# Fitting a minibinder to the basic face of ribosomal protein L35ae

A surface crowded with lysine and arginine poses two problems for a binder: the charged tips need water or polar partners, while the hydrocarbon stems offer only flexible surfaces to pack against. The target, archaeal 50S ribosomal protein L35ae, presented such a site across its strands and loops. A 94-residue minibinder met it mainly with two helices.

Target sequence: MKGRIQAFRQSRRVSNPRYAVVKPSIEGNYIGRKVVYTTLTGKKIAGKVRKNHGNALLVCFSHGLPGLALGSDVEFMPSSKAK

Starting binder: GKLVTVKAVFKVGDKTYPVEVVLEAESEDFDDNLFIELLDEIDEQVKDEEELEELDEQIFKVVDIVKEKKKKEGLTAEQVAELVEKLSEEIANG

Predicted starting complex, target first:
């Protein structure tokens, strides 16, 4: 269990909700972490943890998420800086 | 892996935000990495949430168009870099 999408955040100027509030299963430092949402058909949508949002995280995805992603799990990718 | 430098210019009102990111040219995650690195750059330069949202929208448009054009034509990383810079300027100018 990695994290769960709790809500979408409406953009002030844009109707396309690419921002999601994600609650991680385990507290930790996730800022800047790559996040992957996997649809029921196996399609993957990538995003980035931008900042803390209350006791959860604000994640910016490269594509708008479908409405049924609400309440779904996401995977935080390993934070590796090894070269 | 060969590296490519991608430059873009984003604009909010009268303010201009030039960005520069370095990416692995042959990464299978190139488009995702481009998106994430551009967001990193904007996060470093901009604190105003309204400006960030407008800049995010410009980044969304540029990356979406790059993905479409790469699919059609099979662009090199250098051609993508040129396209990103051109598109960012077109979007910023309206």
């Amino acid at each position: 269990m990695k994290g769960r999408i709790q809500a979408f955040r409406q953009s002030r100027r844009v109707s396309n909700p690419r921002y999601a509030v994600v609650k991680p299963s385990i507290e930790g430092n996730y800022i800047g972490r790559k996040v992957v949402y996997t649809t029921l058909t196996g399609k993957k949508i990538a995003g980035k943890v931008r900042k803390n949002h209350g006791n959860a995280l604000l994640v910016c995805f490269s594509h708008g998420l479908p409405g049924l992603a609400l309440g779904s799990d996401v995977e935080f990718m390993p934070s590796s800086k090894a070269k | 892996g060969k590296l490519v430098t991608v430059k873009a210019v984003f604009k909010v009102g009268d303010k201009t935000y030039p960005v520069e990111v370095v990416l692995e040219a042959e990464s299978e995650d190139f488009d995702d990495n481009l998106f994430i690195e551009l967001l990193d750059e904007i996060d470093e330069q901009v604190k105003d949430e309204e400006e960030l949202e407008e800049l995010d929208e410009q980044i969304f448009k540029v990356v979406d168009i790059v993905k479409e054009k790469k699919k059609k034509e099979g662009l090199t990383a250098e051609q993508v870099a040129e396209l990103v810079e051109k598109l960012s300027e077109e979007i910023a100018n309206g």

All structures and outcomes here were computed predictions, not measurements.

## The two helices across the target's strands

Step 1 put methionine in place of Ile36 and valine in place of Leu39, both in the binder's first helix. Ile36 had rested on target Lys34 and Lys48, and Leu39 on target Lys48 and Cys60. Put simply, the pair made the binder stick less tightly in the prediction. Met36 kept its neighbours and added target Gly47, but Val39 only grazed target Arg50, suggesting that valine was too short.

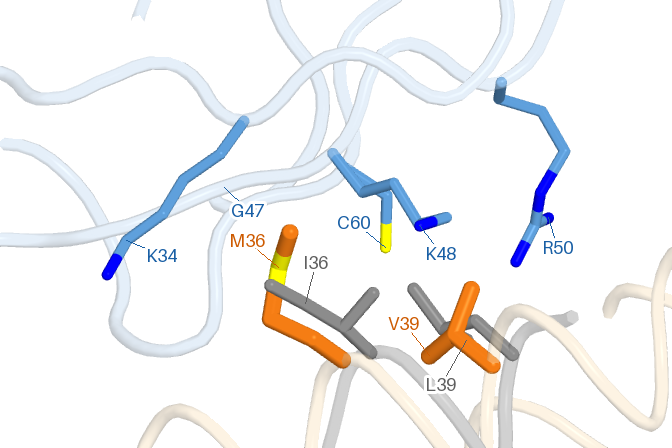
Methionine at 36 and valine at 39 near target Lys34, Lys48 and Cys60, with old side chains gray, new ones orange and target residues blue. Throughout, dashed lines are the polar contacts of just the one model drawn; the discussion ignores those that don't recur across predictions.

Step 2 put glutamate in place of Asp43 and leucine in place of Glu50. Asp43, in the first helix, had formed salt bridges with target Lys48 and Arg50, and Glu50, in the second, with target Arg12. The model said this greatly weakened the interface. No reliable pose emerged, so either the longer acid or the lost charge could have been responsible.

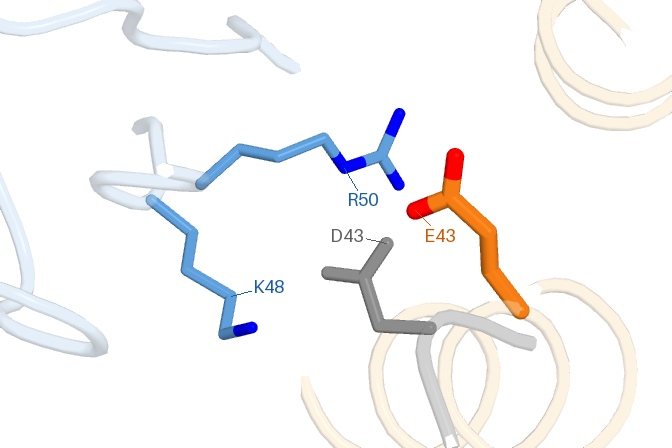
Glutamate in place of Asp43, overlaid on the earlier pose beside target Lys48 and Arg50.

Step 3 tried leucine in place of Ile36, which lay against target Lys34 and Lys48, and tyrosine in place of Glu57, a second-helix residue without a lasting target contact. The variant showed far poorer predicted binding. Its placement was too uncertain for contacts to explain why.

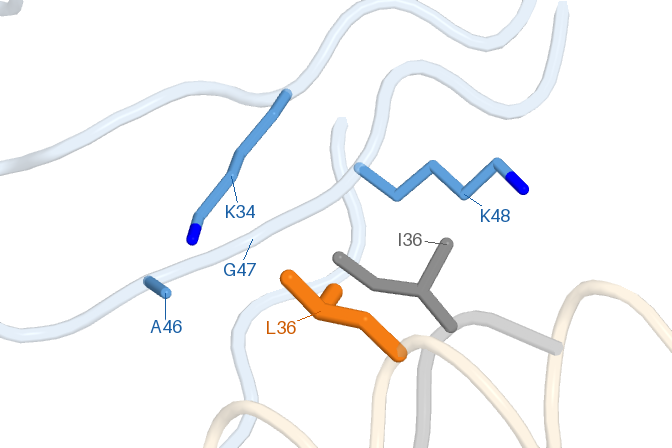
Leucine in place of Ile36 near target Lys34, Ala46, Gly47 and Lys48.

Step 4 put arginine in place of Asp32, which touched target Ala46 from early in the first helix. The binder was predicted to stick less tightly. Arg32 hydrogen-bonded to the backbone of target Lys44, but packing shifted along the helix: Ile36 traded target Lys48 for Ala46, and Leu39 traded target Cys60 for Arg50. That rearrangement, or positive charge near the target's lysines, may have outweighed the new bond.

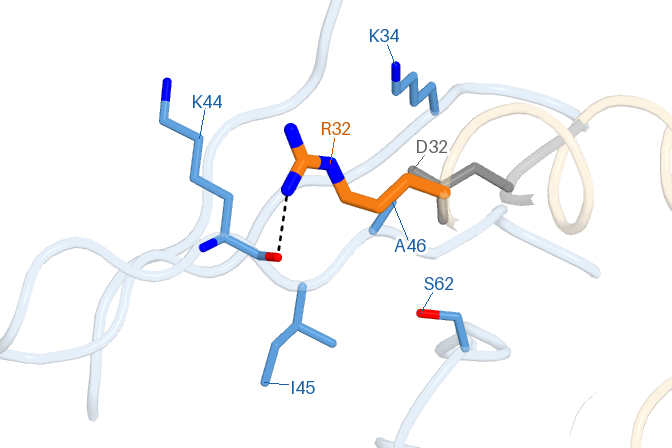
Arginine in place of Asp32 near target Lys44 and Ala46.

Step 5 put asparagine in place of Asp56 and alanine in place of Asp64, both in the second helix. Asp56 had hydrogen-bonded to target Tyr19 and paired with target Arg50, while Asp64 had paired with target Arg18. The modelled interface was much weaker. No dependable pose remained, plausibly because two arginines lost their countercharges at once.

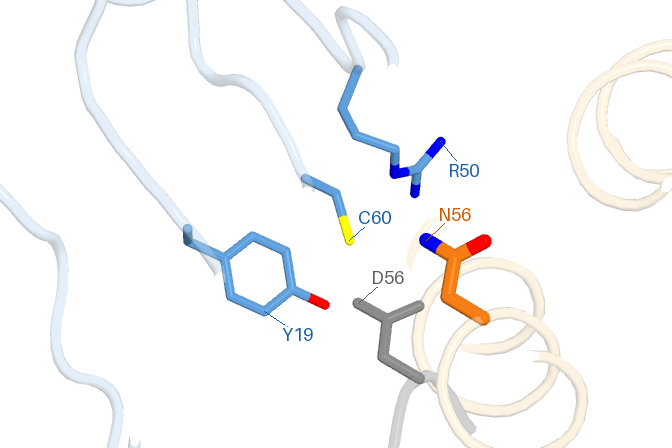
Asparagine in place of Asp56 near target Tyr19, Arg50 and Cys60.

Step 6, still on the starting design, put tyrosine in place of Ile36 and arginine in place of Glu49. Ile36 had contacted target Lys34 and Lys48, and Glu49, in the second helix, had paired with target Arg9. The variant showed better predicted binding and became the running best.

The pose shifted. Tyr36 spread over target Lys34, Ala46, Gly47 and Lys48, where small residues and lysine stems probably suited a flat ring. Arg49 touched target Ile31 and hydrogen-bonded to the backbone of target Arg50, despite their like charges. Binder Asp32 left target Ala46 for a salt bridge with Lys43 and contact with His63, while binder Phe35 lost target Cys60 and Phe61. Neither substitution could be credited alone.

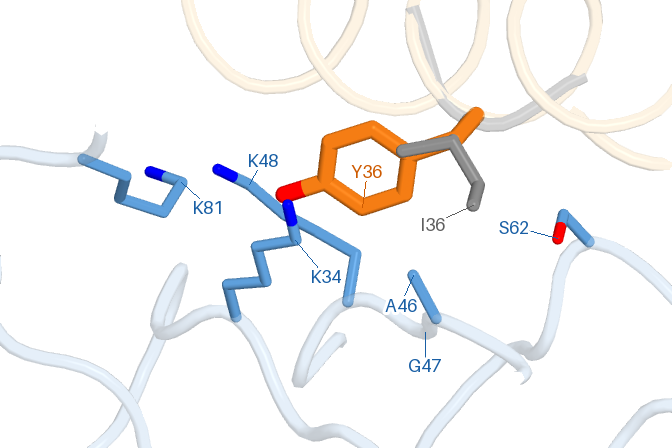
Tyrosine in place of Ile36 near target Lys34, Ala46, Gly47 and Lys48, with the old binder overlaid on the new pose.

## Around target Lys43, Ser62 and His63

Step 7 put arginine in place of Asp32, now the partner of target Lys43 and His63, and alanine in place of Val66, a second-helix residue with no stable target contact. In short, the binder was expected to stick far less tightly. Arg32 kept His63 but lost the salt bridge, a likely cost, and binder Arg49 came off target Ile31.

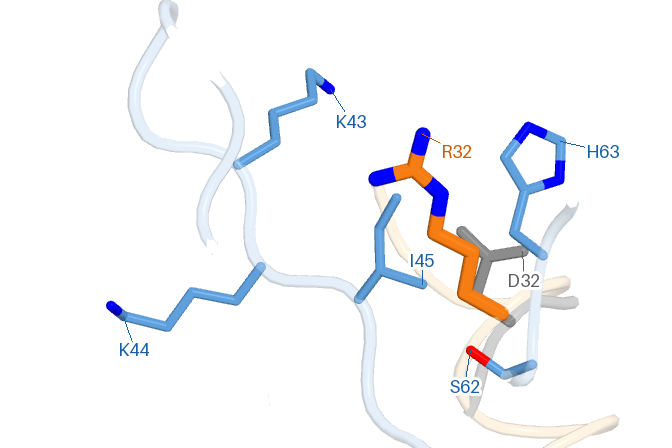
Arginine in place of Asp32 near target Lys43 and His63.

Step 8 combined aspartate in place of Glu24, which made no regular target contact from the second strand, with arginine in place of Asp32, the acid facing target Lys43. The model indicated a severely weakened interface. It could not place the binder reliably, leaving the charge reversal as a suspect only.

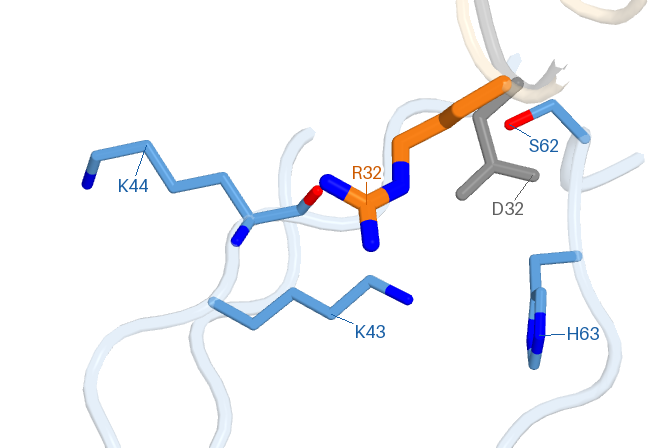
Arginine in place of Asp32, overlaid on the earlier pose by target Lys43, Lys44 and His63.

Step 9 put aspartate in place of Glu26, a loop residue without a settled target partner, and again arginine in place of Asp32, opposite target Lys43. This variant showed far poorer computed binding. With no trustworthy pose, the loop's share of the loss was unclear.

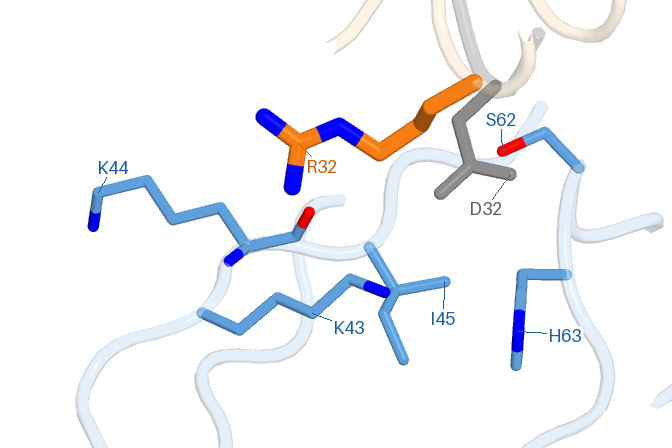
Arginine in place of Asp32, overlaid on the earlier pose by target Lys43, Ile45 and His63.

Step 10 put alanine in place of Val12, in the first strand and without lasting target contact, and asparagine in place of Phe35, which leaned on target Ser62. Together they made the binder stick more tightly in the prediction, and both joined the running best. Asn35 stayed against Ser62 and hydrogen-bonded to its backbone, although binder Phe60 lost target Tyr19. An amide may have served better than a ring already stripped of much of its packing, but Ala12 could also have contributed.

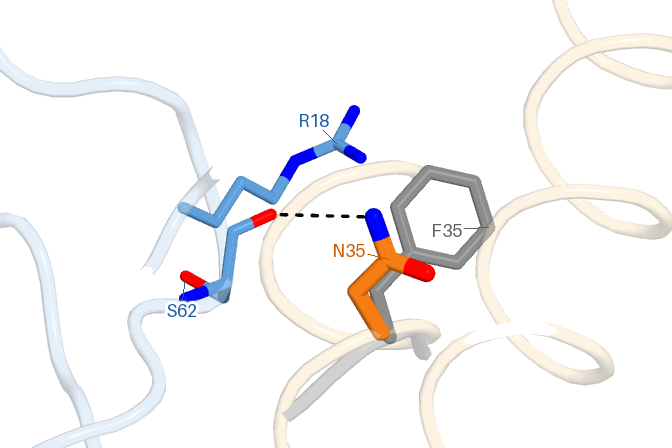
Asparagine in place of Phe35 near target Arg18 and Ser62.

Step 11 tried arginine in place of Asp32, which engaged target Lys43 and His63, and glutamate in place of Lys67, by then without a steady partner on the target. The model said the interface weakened sharply. Arg32 sat near the like charge of Lys43, Asn35 lost its hydrogen bond, and binder Arg49 lost contacts with target Ile31 and Val49. New packing by binder Phe30 and Leu39 apparently did not compensate.

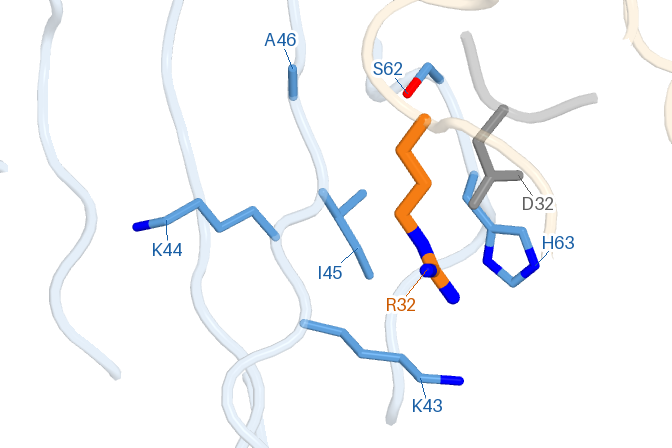
Arginine in place of Asp32 near target Lys43, Ile45, Ser62 and His63.

## Along the first helix and beside target Arg50

Step 12 put tyrosine in place of Asp43, which lay against target Lys48 and formed a salt bridge with target Arg50. The variant showed much poorer predicted binding. No credible pose was found; lost charge, added bulk or both probably mattered.

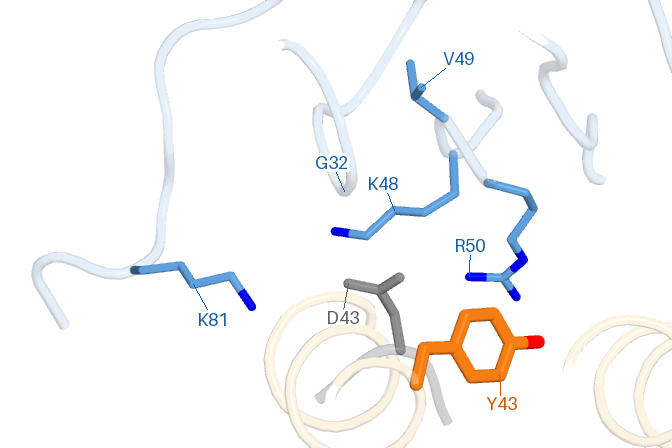
Tyrosine in place of Asp43, overlaid on the earlier pose by target Lys48, Val49 and Arg50.

Step 13 made a single substitution, arginine in place of Asp32, the partner of target Lys43 and His63. Put simply, the predicted grip loosened. Contact with His63 disappeared and like charges replaced the salt bridge. Although binder Asp43 gained a bridge to target Lys48, the reversal alone was enough to cause a loss, probably through repulsion and the missing ion pair.

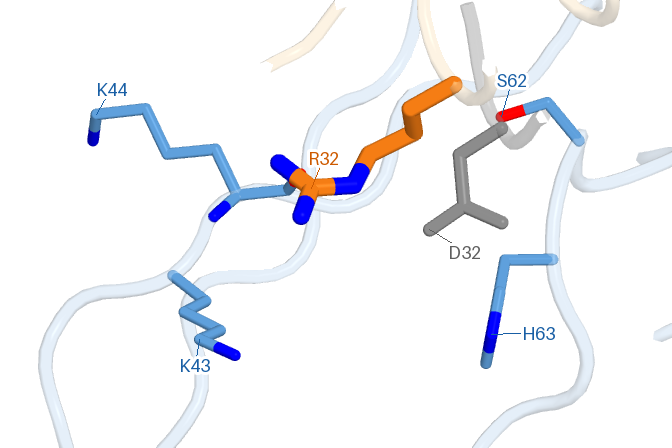
Arginine in place of Asp32 near target Lys43, Ser62 and His63.

Step 14 repeated an earlier pair on the newer running best: aspartate in place of the unengaged Glu26, and arginine in place of Asp32, which paired with target Lys43. The model showed a weaker interface, though the drop was smaller than in step 9. Arg32 kept target His63 but again faced Lys43, consistent with repulsion, and binder Arg49 lost a hydrogen bond to the backbone of target Val49.

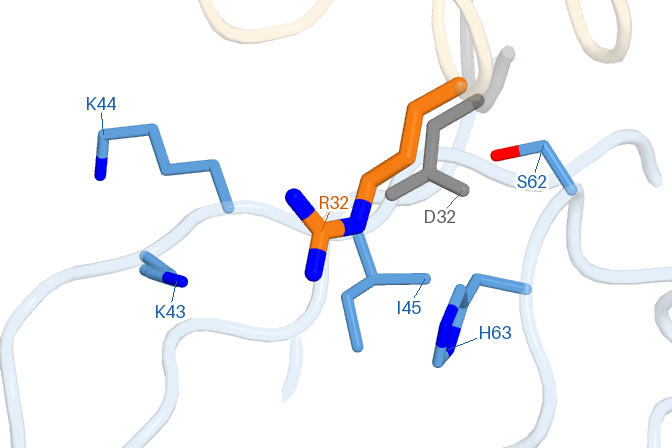
Arginine in place of Asp32 near target Lys43, Lys44 and His63.

Step 15 put phenylalanine in place of Asp31, a first-helix residue with no persistent target contact. The variant showed better predicted binding and became the running best. Phe31 made no persistent contact either, so the contacts did not explain the gain.

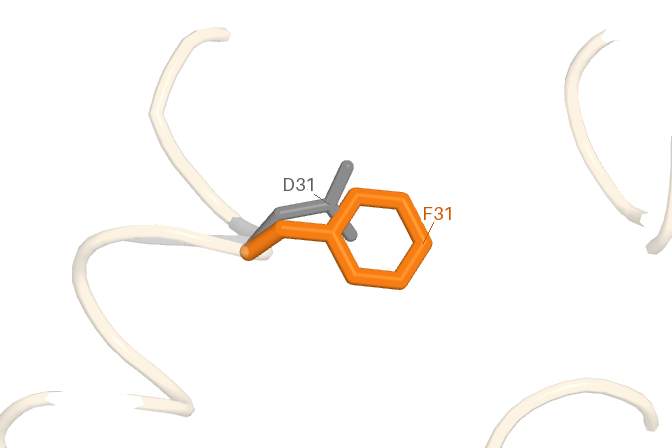
Phenylalanine in place of Asp31, with no target residue close enough to draw.

Step 16 put lysine in place of Glu44, which touched target Lys83 from the first helix, and tyrosine in place of Leu52, which touched target Arg50 from the second. The binder was predicted to stick far less tightly. Its position was unresolved, with repulsion between lysines and crowding by the ring both possible causes.

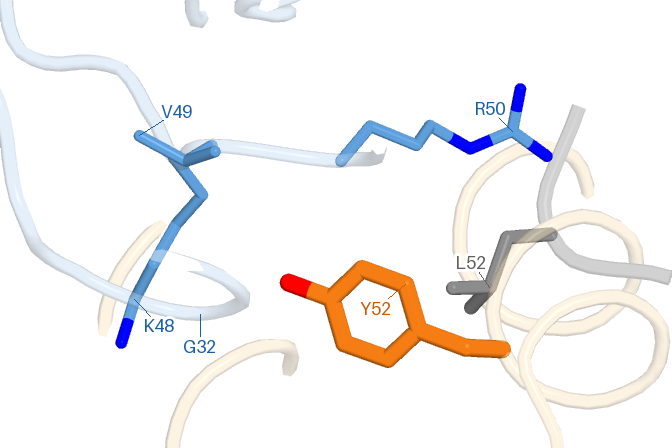
Tyrosine in place of Leu52 near target Gly32, Lys48, Val49 and Arg50.

Step 17 put arginine in place of Tyr36, which covered target Lys34 and Ala46 through Lys48, and glutamate in place of Asp43, which met target Lys48 and Arg50. The model said the interface was greatly weakened. It gave no firm pose. Arginine between two lysines was probably unfavorable, and the longer acid may also have fitted poorly.

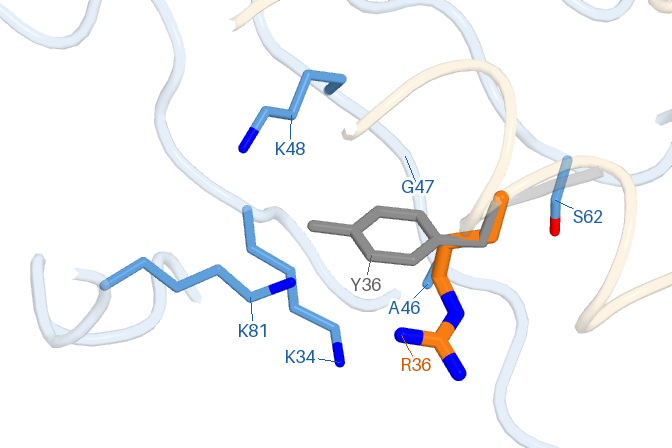
Arginine in place of Tyr36, overlaid on the earlier pose by target Lys34, Ala46 and Lys48.

## The whole interface

The overall best came from step 15, with far better predicted binding than the start. It carried Ala12, Phe31, Asn35, Tyr36 and Arg49.

Final binder: GKLVTVKAVFKAGDKTYPVEVVLEAESEDFFDNLNYELLDEIDEQVKDREELEELDEQIFKVVDIVKEKKKKEGLTAEQVAELVEKLSEEIANG

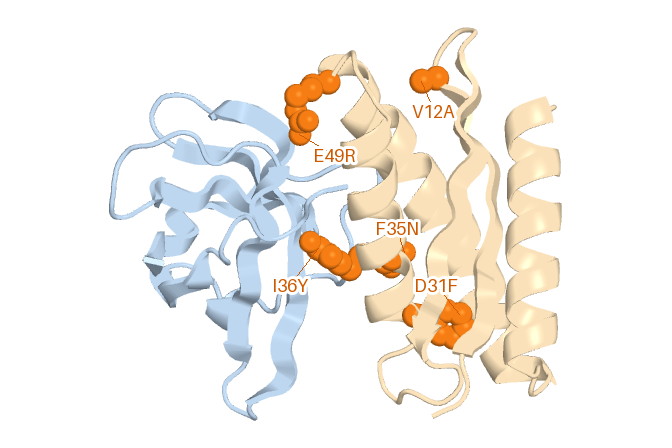
The final complex, with the target pale blue, the binder pale orange and side chains that differ from the start as orange spheres.

The predictions favored acids facing the target's bases: binder Asp32 at target Lys43, Asp43 and Asp56 at target Arg50, and Asp64 at target Arg18. Single substitutions supported the first two, whereas the latter two were changed only together. Binder Asp40, Glu41 and Glu53 formed further, untested salt bridges.

Among these charges, the favored design laid an aromatic ring at 36 over target Ala46 and Gly47, set Leu39 and Phe60 against target Cys60, and rested Leu52 on target Arg50. Hydrogen-bond donors at 35 and 49 reached the target's backbone. The gains involving 35, 36 and 49 all came in paired substitutions, and the benefit of Phe31 remained unexplained.

The predictions argued most directly against arginine at 32 and tyrosine at 43. Paired changes also cautioned against shortening 39, lengthening 43, enlarging 52, or placing positive charge at 36 or 44. Arg49 suggested that this basic site could still accept a positive side chain where it found both packing and a backbone partner.